# Side-chain replacements in a nanobody against phosphoribosyl-AMP cyclohydrolase

A leucine near the end of a helix lay at the center of this site on bacterial phosphoribosyl-AMP cyclohydrolase, with a glutamate beside it and a hydrophobic stretch of strand nearby. The binder was a nanobody (VHH) of 119 residues. All structures and binding effects in this document were computed rather than measured.

Target sequence: MREIRFDEHGLIPAIVQDARTGQVLTLAYMNRESLQKTLELGETVFWSRSRQQFWHKGETSGNTQRVVKIMLDCDGDALLVQVIPAGPACHTGAVSCFFEELEGE

Starting nanobody: QLQLVETGGGLVKPGGSLRLSCVVSGFSLLFQLLAWVRQAPGKELEWVSSIIPLGDTTYYEDSVKGRFTISTDNAKNTLYLQMSSLKPEDTAVYYCARGIGRMRGYDYWGQGTQVTVSS

In silico complex, binder last:
């Protein structure tokens, strides 16, 4: 049985992916309790590092993320959360929080 | 290929006990909501019990509280239902099922195992 490896602050990064398109929507964090709430609710509940509280994505806006599948990476220290989004994943209104390319080589 | 296979059903007298097993293959139990759902002849499906193995959170239908115990063995990827003080009204086909979210229903089901409580 693969063990979930939370970091020293009790957190695990969660990559949120659109289950239909494969698009990566955002990276957020969960603790054990927010992951448990996610499984119980069937929608993503994150832990906000800046606010130090649970964050049920889309609770107010309606842009919820219905969970289809959760996978653990090979080292047990990151999650892939596949969802059906009800609306934009990013607070800016974009479908994905990943929309700007990093300049480089 | 996710599979759920129930075993442990049978004929038992009122007051007796049975333990149902559901072997899950293809997924880890940790990221699931797992449930037992039963269907008596000619009746609708009735939810019996659920567990979220992460954090060991359990839920029971009122009529089975104190008599049935849901549990998992994560090393064997197996869900259990320990049934005690069985009554004739517990007679049903028992299914194990999995989903995410208590209100979303279940997307994978086993084939079921028959439990018959009869004198």
């Amino acid at each position: 049985m693969r063990e979930i490896r939370f970091d020293e602050h009790g957190l695990i990064p969660a990559i949120v992916q659109d289950a239909r398109t494969g698009q990566v929507l955002t990276l957020a964090y969960m603790n054990r309790e927010s992951l448990q709430k996610t499984l119980e609710l069937g929608e993503t509940v994150f832990w906000s590092r800046s606010r130090q509280q649970f964050w049920h994505k889309g609770e107010t806006s309606g842009n919820t993320q219905r969970v289809v599948k959760i996978m653990l990476d090979c080292d047990g220290d990151a999650l892939l959360v596949q969802v059906i989004p009800a609306g934009p994943a990013c607070h800016t209104g974009a479908v994905s929080c990943f929309f700007e390319e990093l300049e480089g080589e | 290929q996710l599979q759920l296979v129930e075993t442990g059903g049978g004929l038992v007298k009122p007051g007796g006990s049975l333990r149902l097993s559901c072997v899950v293959s293809g997924f880890s139990l940790l990221f699931q909501l797992l449930a037992w759902v039963r269907q008596a002849p000619g009746k609708e499906l009735e939810w019996v019990s659920s567990i979220i193995p992460l954090g060991d959170t359990t839920y029971y239908e009122d009529s089975v509280k104190g008599r049935f115990t849901i549990s998992t063995d994560n090393a064997k990827n197996t869900l259990y239902l320990q049934m005690s003080s069985l009554k004739p009204e517990d007679t049903a086909v028992y299914y194990c099922a999995r989903g995410i979210g208590r209100m979303r229903g279940y997307d994978y089901w086993g084939q079921g195992t028959q439990v018959t409580v009869s004198s």

Numbering is sequential along each chain and follows no antibody scheme. In the starting model, that leucine, target L39, met binder I52 and L54 from CDR2 and I100 from CDR3, while its backbone formed a hydrogen bond with binder G101. From CDR1, binder F31 rested against target I4, L35, I70, L72 and L79. Each variant was made from the best design so far and compared with it.

## The CDR3 flank and the target helix

The replacement R104D, in the binder's CDR3, was predicted to give a much worse binder. The arginine had rested against target R66, so exchanging a like charge for an opposite one might have looked attractive. Yet the aspartate variant could not be placed reliably on the target. Perhaps the long arginine supplied packing that a short carboxylate could not. R104 stayed.

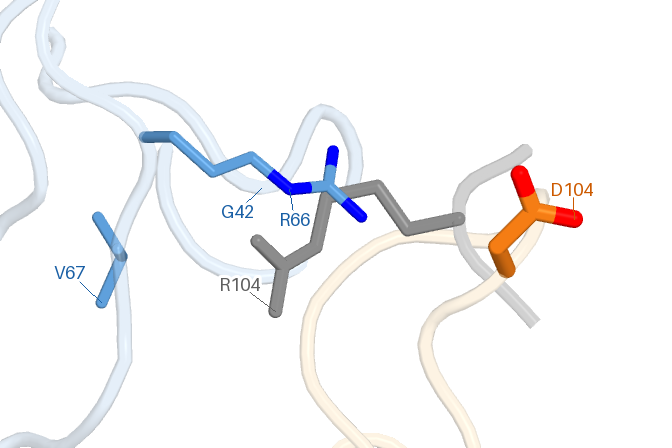
R104D near target G42, R66 and V67, with the old side chain in gray, the new one in orange and target residues in blue. Each close-up shows one of several predicted models, with close polar atoms joined by dashes; the description keeps to bonds found in a majority of the models.

For L54W in CDR2, the computed reading was no real difference in affinity. The leucine had touched target L35, Q36 and L39, and tryptophan kept these while reaching I4, F6 and R32. Elsewhere, binder F31 traded target L72 and L79 for L39, and binder I100 lost L39. The wider reach may have been offset by these shifts, and leucine was retained.

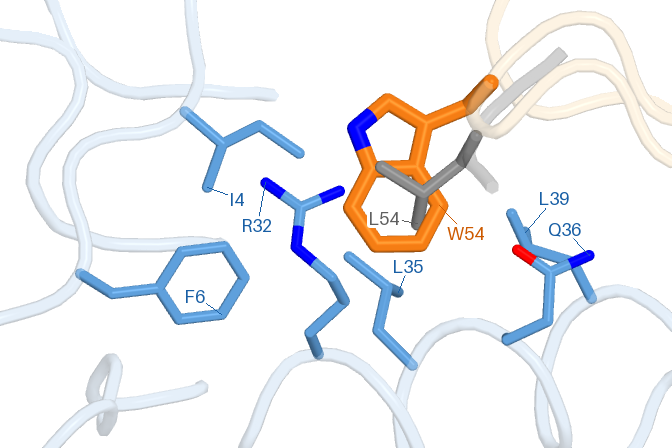
L54W beside target I4, F6, R32, L35, Q36 and L39.

## The hydrophobic patch and its surroundings

F31E in CDR1 was modelled as strongly affinity-reducing. The phenylalanine had sat among target I4, L35, I70, L72 and L79, whereas the glutamate variant had no dependable binding pose. A carboxylate is costly to remove from water, and these hydrocarbon side chains probably offered nothing in return. The variant was set aside.

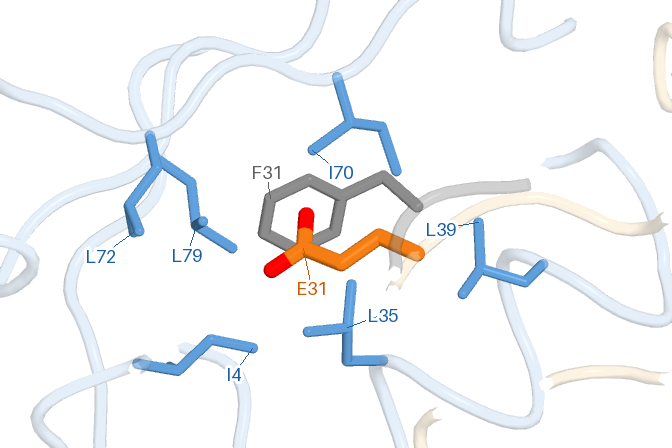
F31E laid onto the earlier design's pose, with target I4, L35, L39, I70, L72 and L79.

T57Q in CDR2 was predicted to be a neutral change. The threonine had made no consistent contact, and the longer glutamine only grazed target Q36 and E40, while binder L54 picked up target I4. Such light polar contact at the rim probably added little over contact with water. T57 remained.

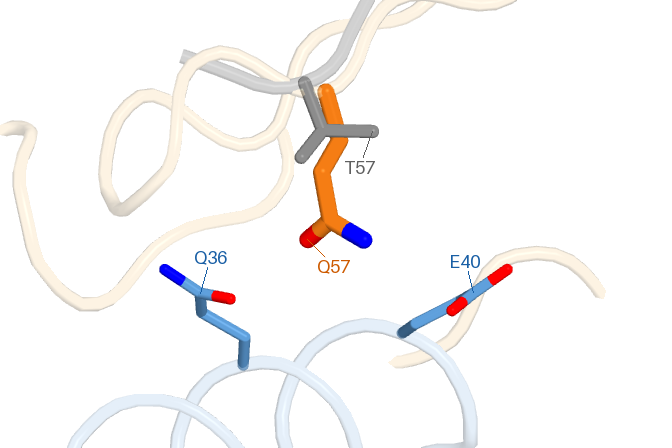
T57Q next to target Q36 and E40.

The prediction for I100V in CDR3 was a loss in affinity. Isoleucine had spanned target L39 on the helix and V67 on the strand, but with valine the placement of the nanobody became uncertain. Valine has the same branching and one carbon fewer, so it may have been too short to bridge the two surfaces. Isoleucine was kept.

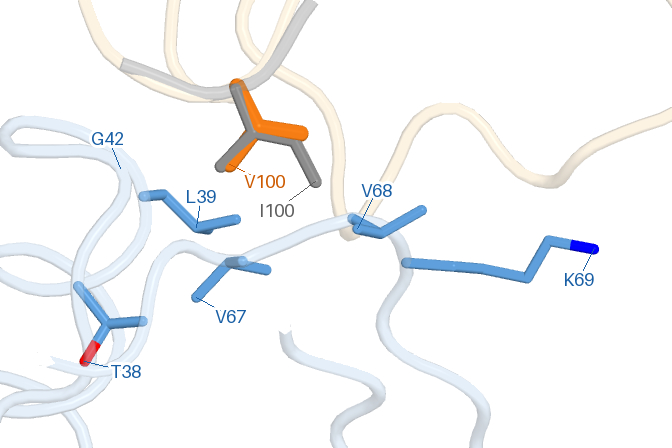
I100V with target T38, L39, G42, V67, V68 and K69.

I52H in CDR2 came out as sharply reducing the computed affinity. The isoleucine had lain against target L39 and E40, and the histidine variant yielded no trustworthy arrangement of the complex. A flat, polar ring was probably a poor substitute for a compact hydrocarbon against the target leucine. The best design so far was unchanged.

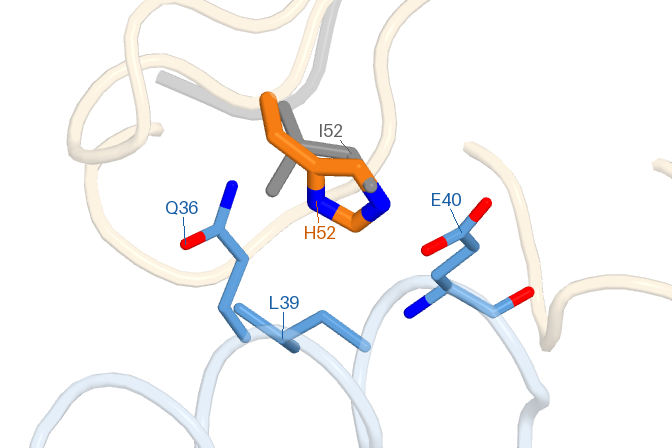
I52H laid onto the earlier design's pose, with target Q36, L39 and E40.

## CDR1 along the strand and the target's N-terminus

Q32Y in CDR1 was predicted to give a better binder. Glutamine had only brushed target L39, and tyrosine extended that light contact to K69 and I70. Binder I100 also gained target V68 and lost L39. The larger ring may have filled space between helix and strand, although contacts this faint did not fully explain the gain. Q32Y was carried forward.

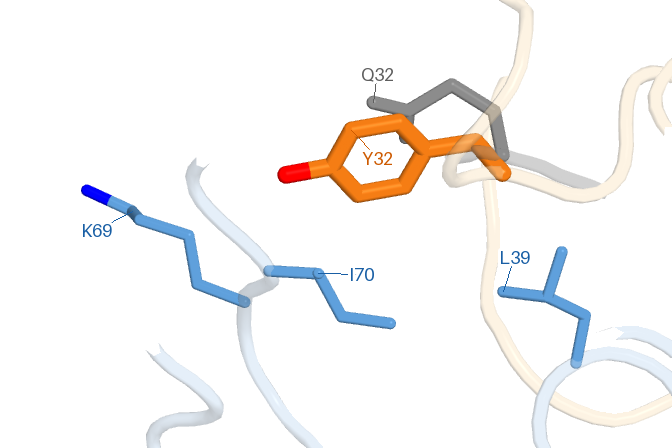
Q32Y alongside target L39, K69 and I70.

For S28L, also in CDR1, the modelling suggested no real difference in affinity. Serine had skimmed target M1, and leucine found no lasting partner. With nothing to cover, the added hydrophobic surface probably stayed in solvent. The design kept S28.

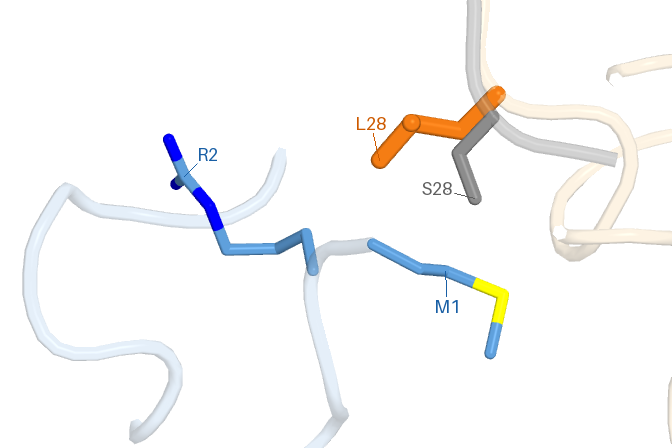
S28L near target M1 and R2.

## The CDR3 backbone at the end of the helix

G101Q was computed to be strongly affinity-reducing. The binder's glycine had formed a main-chain hydrogen bond with the backbone of target L39, and with glutamine no reliable pose emerged. Glycine can approach closely and adopt backbone angles that other residues find difficult, and either property could have mattered here. The replacement was dropped.

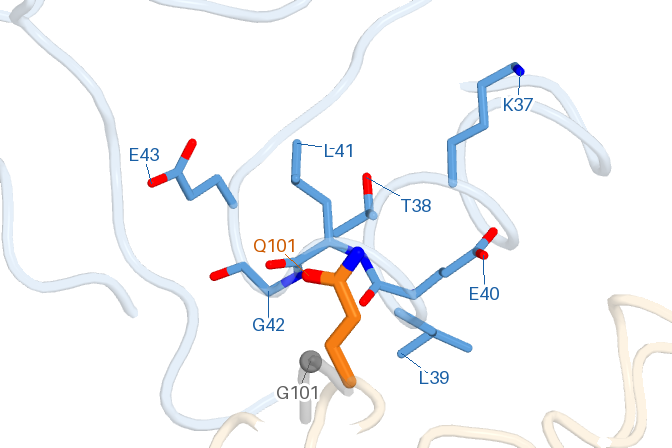
G101Q laid onto the earlier design's pose, with the target stretch from K37 to E43.

G101Y was predicted to make a much worse binder. Where glycine had bonded to the backbone of target L39, tyrosine left the complex without a well-defined arrangement. Since a flexible amide and an aromatic ring fared alike, the likely problem was side-chain bulk or the loss of glycine's backbone freedom. G101 stayed.

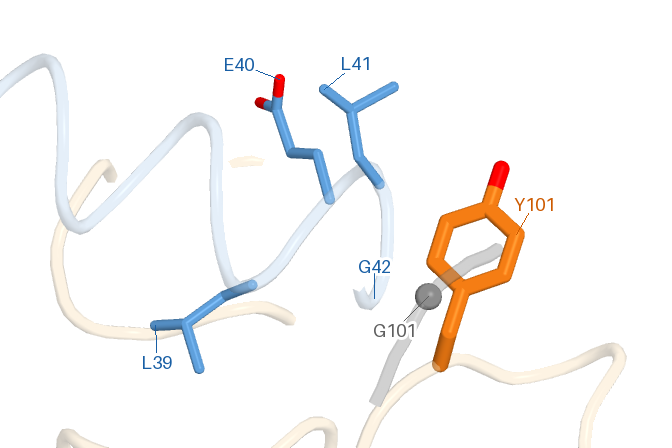
G101Y beside target L39, E40, L41 and G42.

## CDR1 and CDR2 between helix and strand

The computed reading for F31L was a large gain in affinity. In the best design so far, the binder's phenylalanine had touched target I4, I70, L72 and L79. Leucine kept I4 and I70, gave up L72 and L79, and added M71. Binder Y32 now formed a hydrogen bond to the backbone of target I70, and binder I100 exchanged target V68 for L39 and K69.

The smaller side chain, still hydrophobic unlike the earlier glutamate, may have let the neighboring residues settle more closely onto the strand. F31L was carried forward alongside Q32Y.

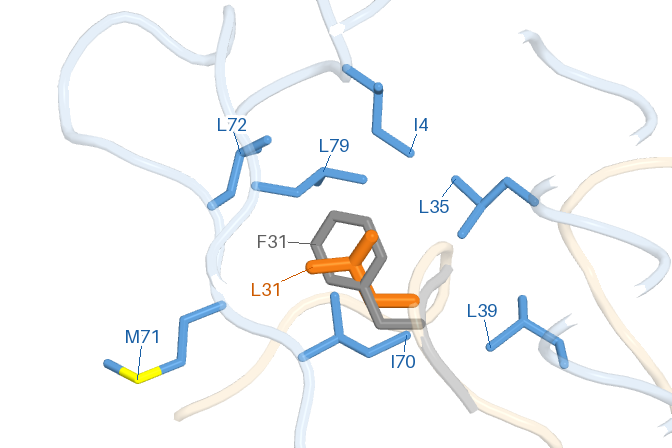
F31L among target I4, L35, L39, I70, M71, L72 and L79.

L54Y in CDR2 was modelled as affinity-reducing. Leucine had by now covered target R32, L35, Q36 and L39. Tyrosine added I4 and F6 but let go of L39, as did binder I100. New contacts from binder L30 to target M1 and from binder T57 to target Q36 did not compensate. Tryptophan, neutral in an earlier background, had kept its own contact with L39, so losing that contact may have mattered more than ring size. L54 remained.

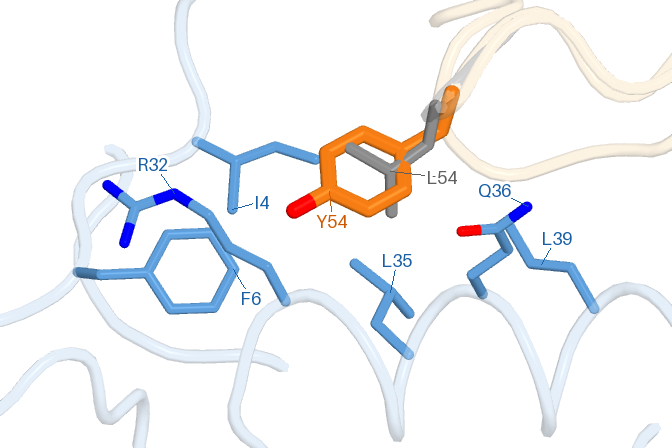
L54Y with target I4, F6, R32, L35, Q36 and L39.

Y32D in CDR1 was predicted to give a far weaker binder. The tyrosine's hydrogen bond to the backbone of target I70 disappeared, aspartate made only glancing contact with target L39, and binder I100 also lost I70. Aspartate was probably too short to reach the strand, and it brought a charge close to a nonpolar surface. Tyrosine was retained.

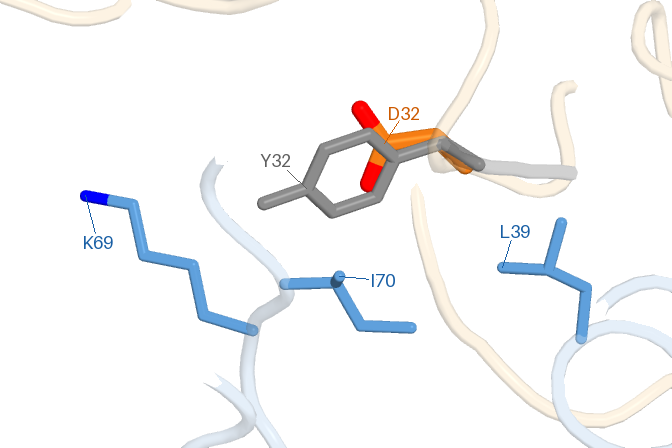
Y32D near target L39, K69 and I70.

## CDR3 and CDR2 around the central leucine

For I100F in CDR3, the prediction was a loss in affinity. Phenylalanine preserved the isoleucine's contacts with target L39, V67, K69 and I70 and added V68. However, binder Y32 lost its hydrogen bond to the I70 backbone. The bulky ring may have gained its packing by displacing a more valuable interaction, and I100 stayed.

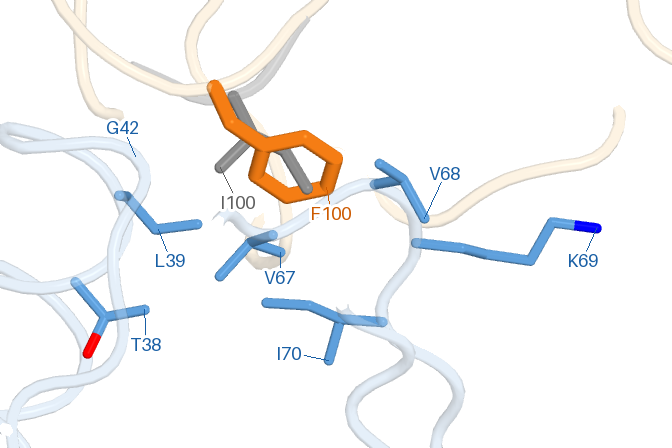
I100F against target T38, L39, G42 and the strand from V67 to I70.

R102I in CDR3 was computed to be affinity-neutral. Both residues formed the same backbone-to-backbone hydrogen bond with target E40. Isoleucine also leaned against E40, while binder Y59 stopped doing so. This position appeared to contribute chiefly through its main chain, which would explain its tolerance of so different a side chain. Arginine was kept.

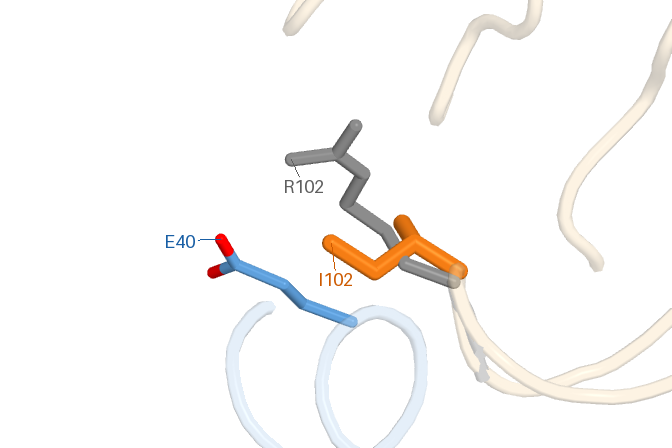
R102I next to target E40.

I52M in CDR2 was predicted to produce a much worse binder. Isoleucine had touched target L39 and E40, but methionine held only E40. Binder Y59 lost both its hydrogen bond and its packing with E40, and binder I100 slipped from target L39 to V68. Binder P53 gained L39 and binder R104 bonded to the backbone of target V67, without making up the difference. Together with I52H, this suggested a need for isoleucine's compact, branched shape, so I52 remained.

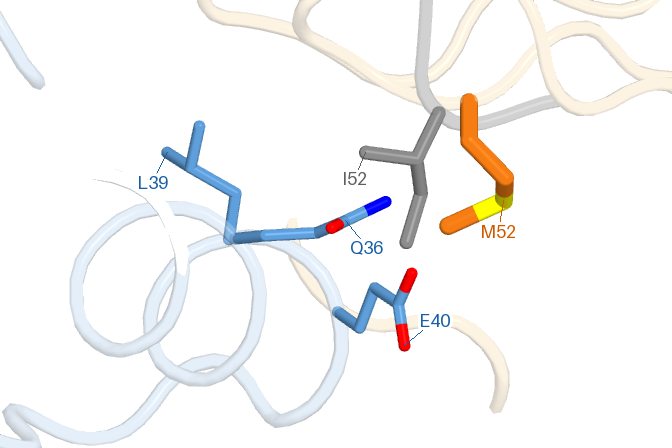
I52M beside target Q36, L39 and E40.

The modelled reading for I100L was no real difference in affinity. Leucine kept target V67 and I70, gained V68, and gave up L39 and K69, while binder Y59 lost its packing against target E40. Because smaller valine and larger phenylalanine had both fared worse, side-chain volume seemed to matter more here than the exact partners. The replacement was not carried forward.

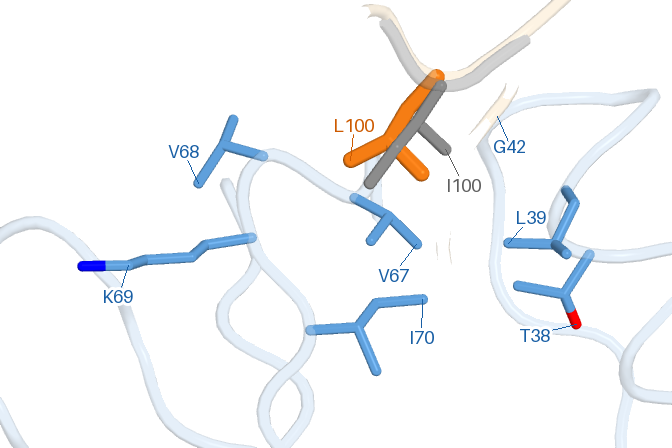
I100L with target T38, L39, G42, V67, V68, K69 and I70.

## The interface as a whole

The best design overall was Q32Y+F31L. It was predicted to bind far better than the starting nanobody, with moderate confidence in the modelled interface.

Final nanobody: QLQLVETGGGLVKPGGSLRLSCVVSGFSLLLYLLAWVRQAPGKELEWVSSIIPLGDTTYYEDSVKGRFTISTDNAKNTLYLQMSSLKPEDTAVYYCARGIGRMRGYDYWGQGTQVTVSS

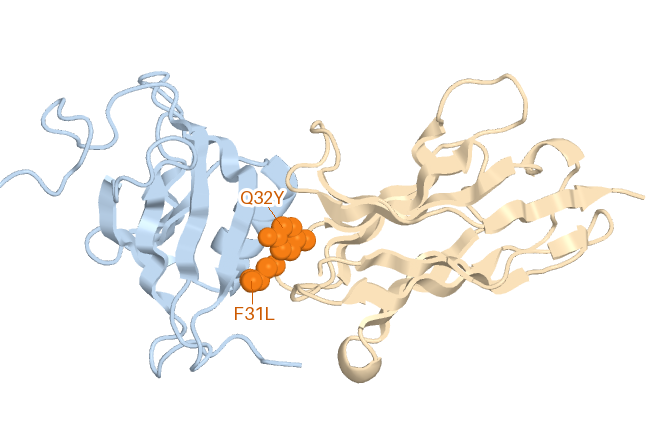
The whole final complex, with the target in pale blue, the binder in pale orange and the side chains that differ from the start as orange spheres.

Along the target's strand, the predictions favored moderately sized hydrophobic residues beside a hydrogen bond to the backbone. On the binder, that meant leucine at position 31 against target I4, I70 and M71, tyrosine at 32 reaching the I70 backbone, and isoleucine or leucine at 100. Along the helix, they favored isoleucine at binder position 52 and a residue at 54 that stayed in touch with target L39, for which leucine sufficed. Binder Y59 bonded to target E40, while glycine at 101 and the main chain at 102 held the backbone at the helix end. Arginine was preferred to aspartate at 104 despite nearby target R66, and in the final model it formed a salt bridge with target E43.

The predictions argued against acidic replacements at binder positions 31, 32 and 104, bulky side chains at 101, histidine or methionine at 52, tyrosine at 54, and valine or phenylalanine at 100. Positions 28, 57 and 102 tolerated the replacements tried but gained nothing from them. Overall, the predictions favored a close fit around target L39 and I70, with backbone hydrogen bonds intact, over larger side chains that simply touched more of the target.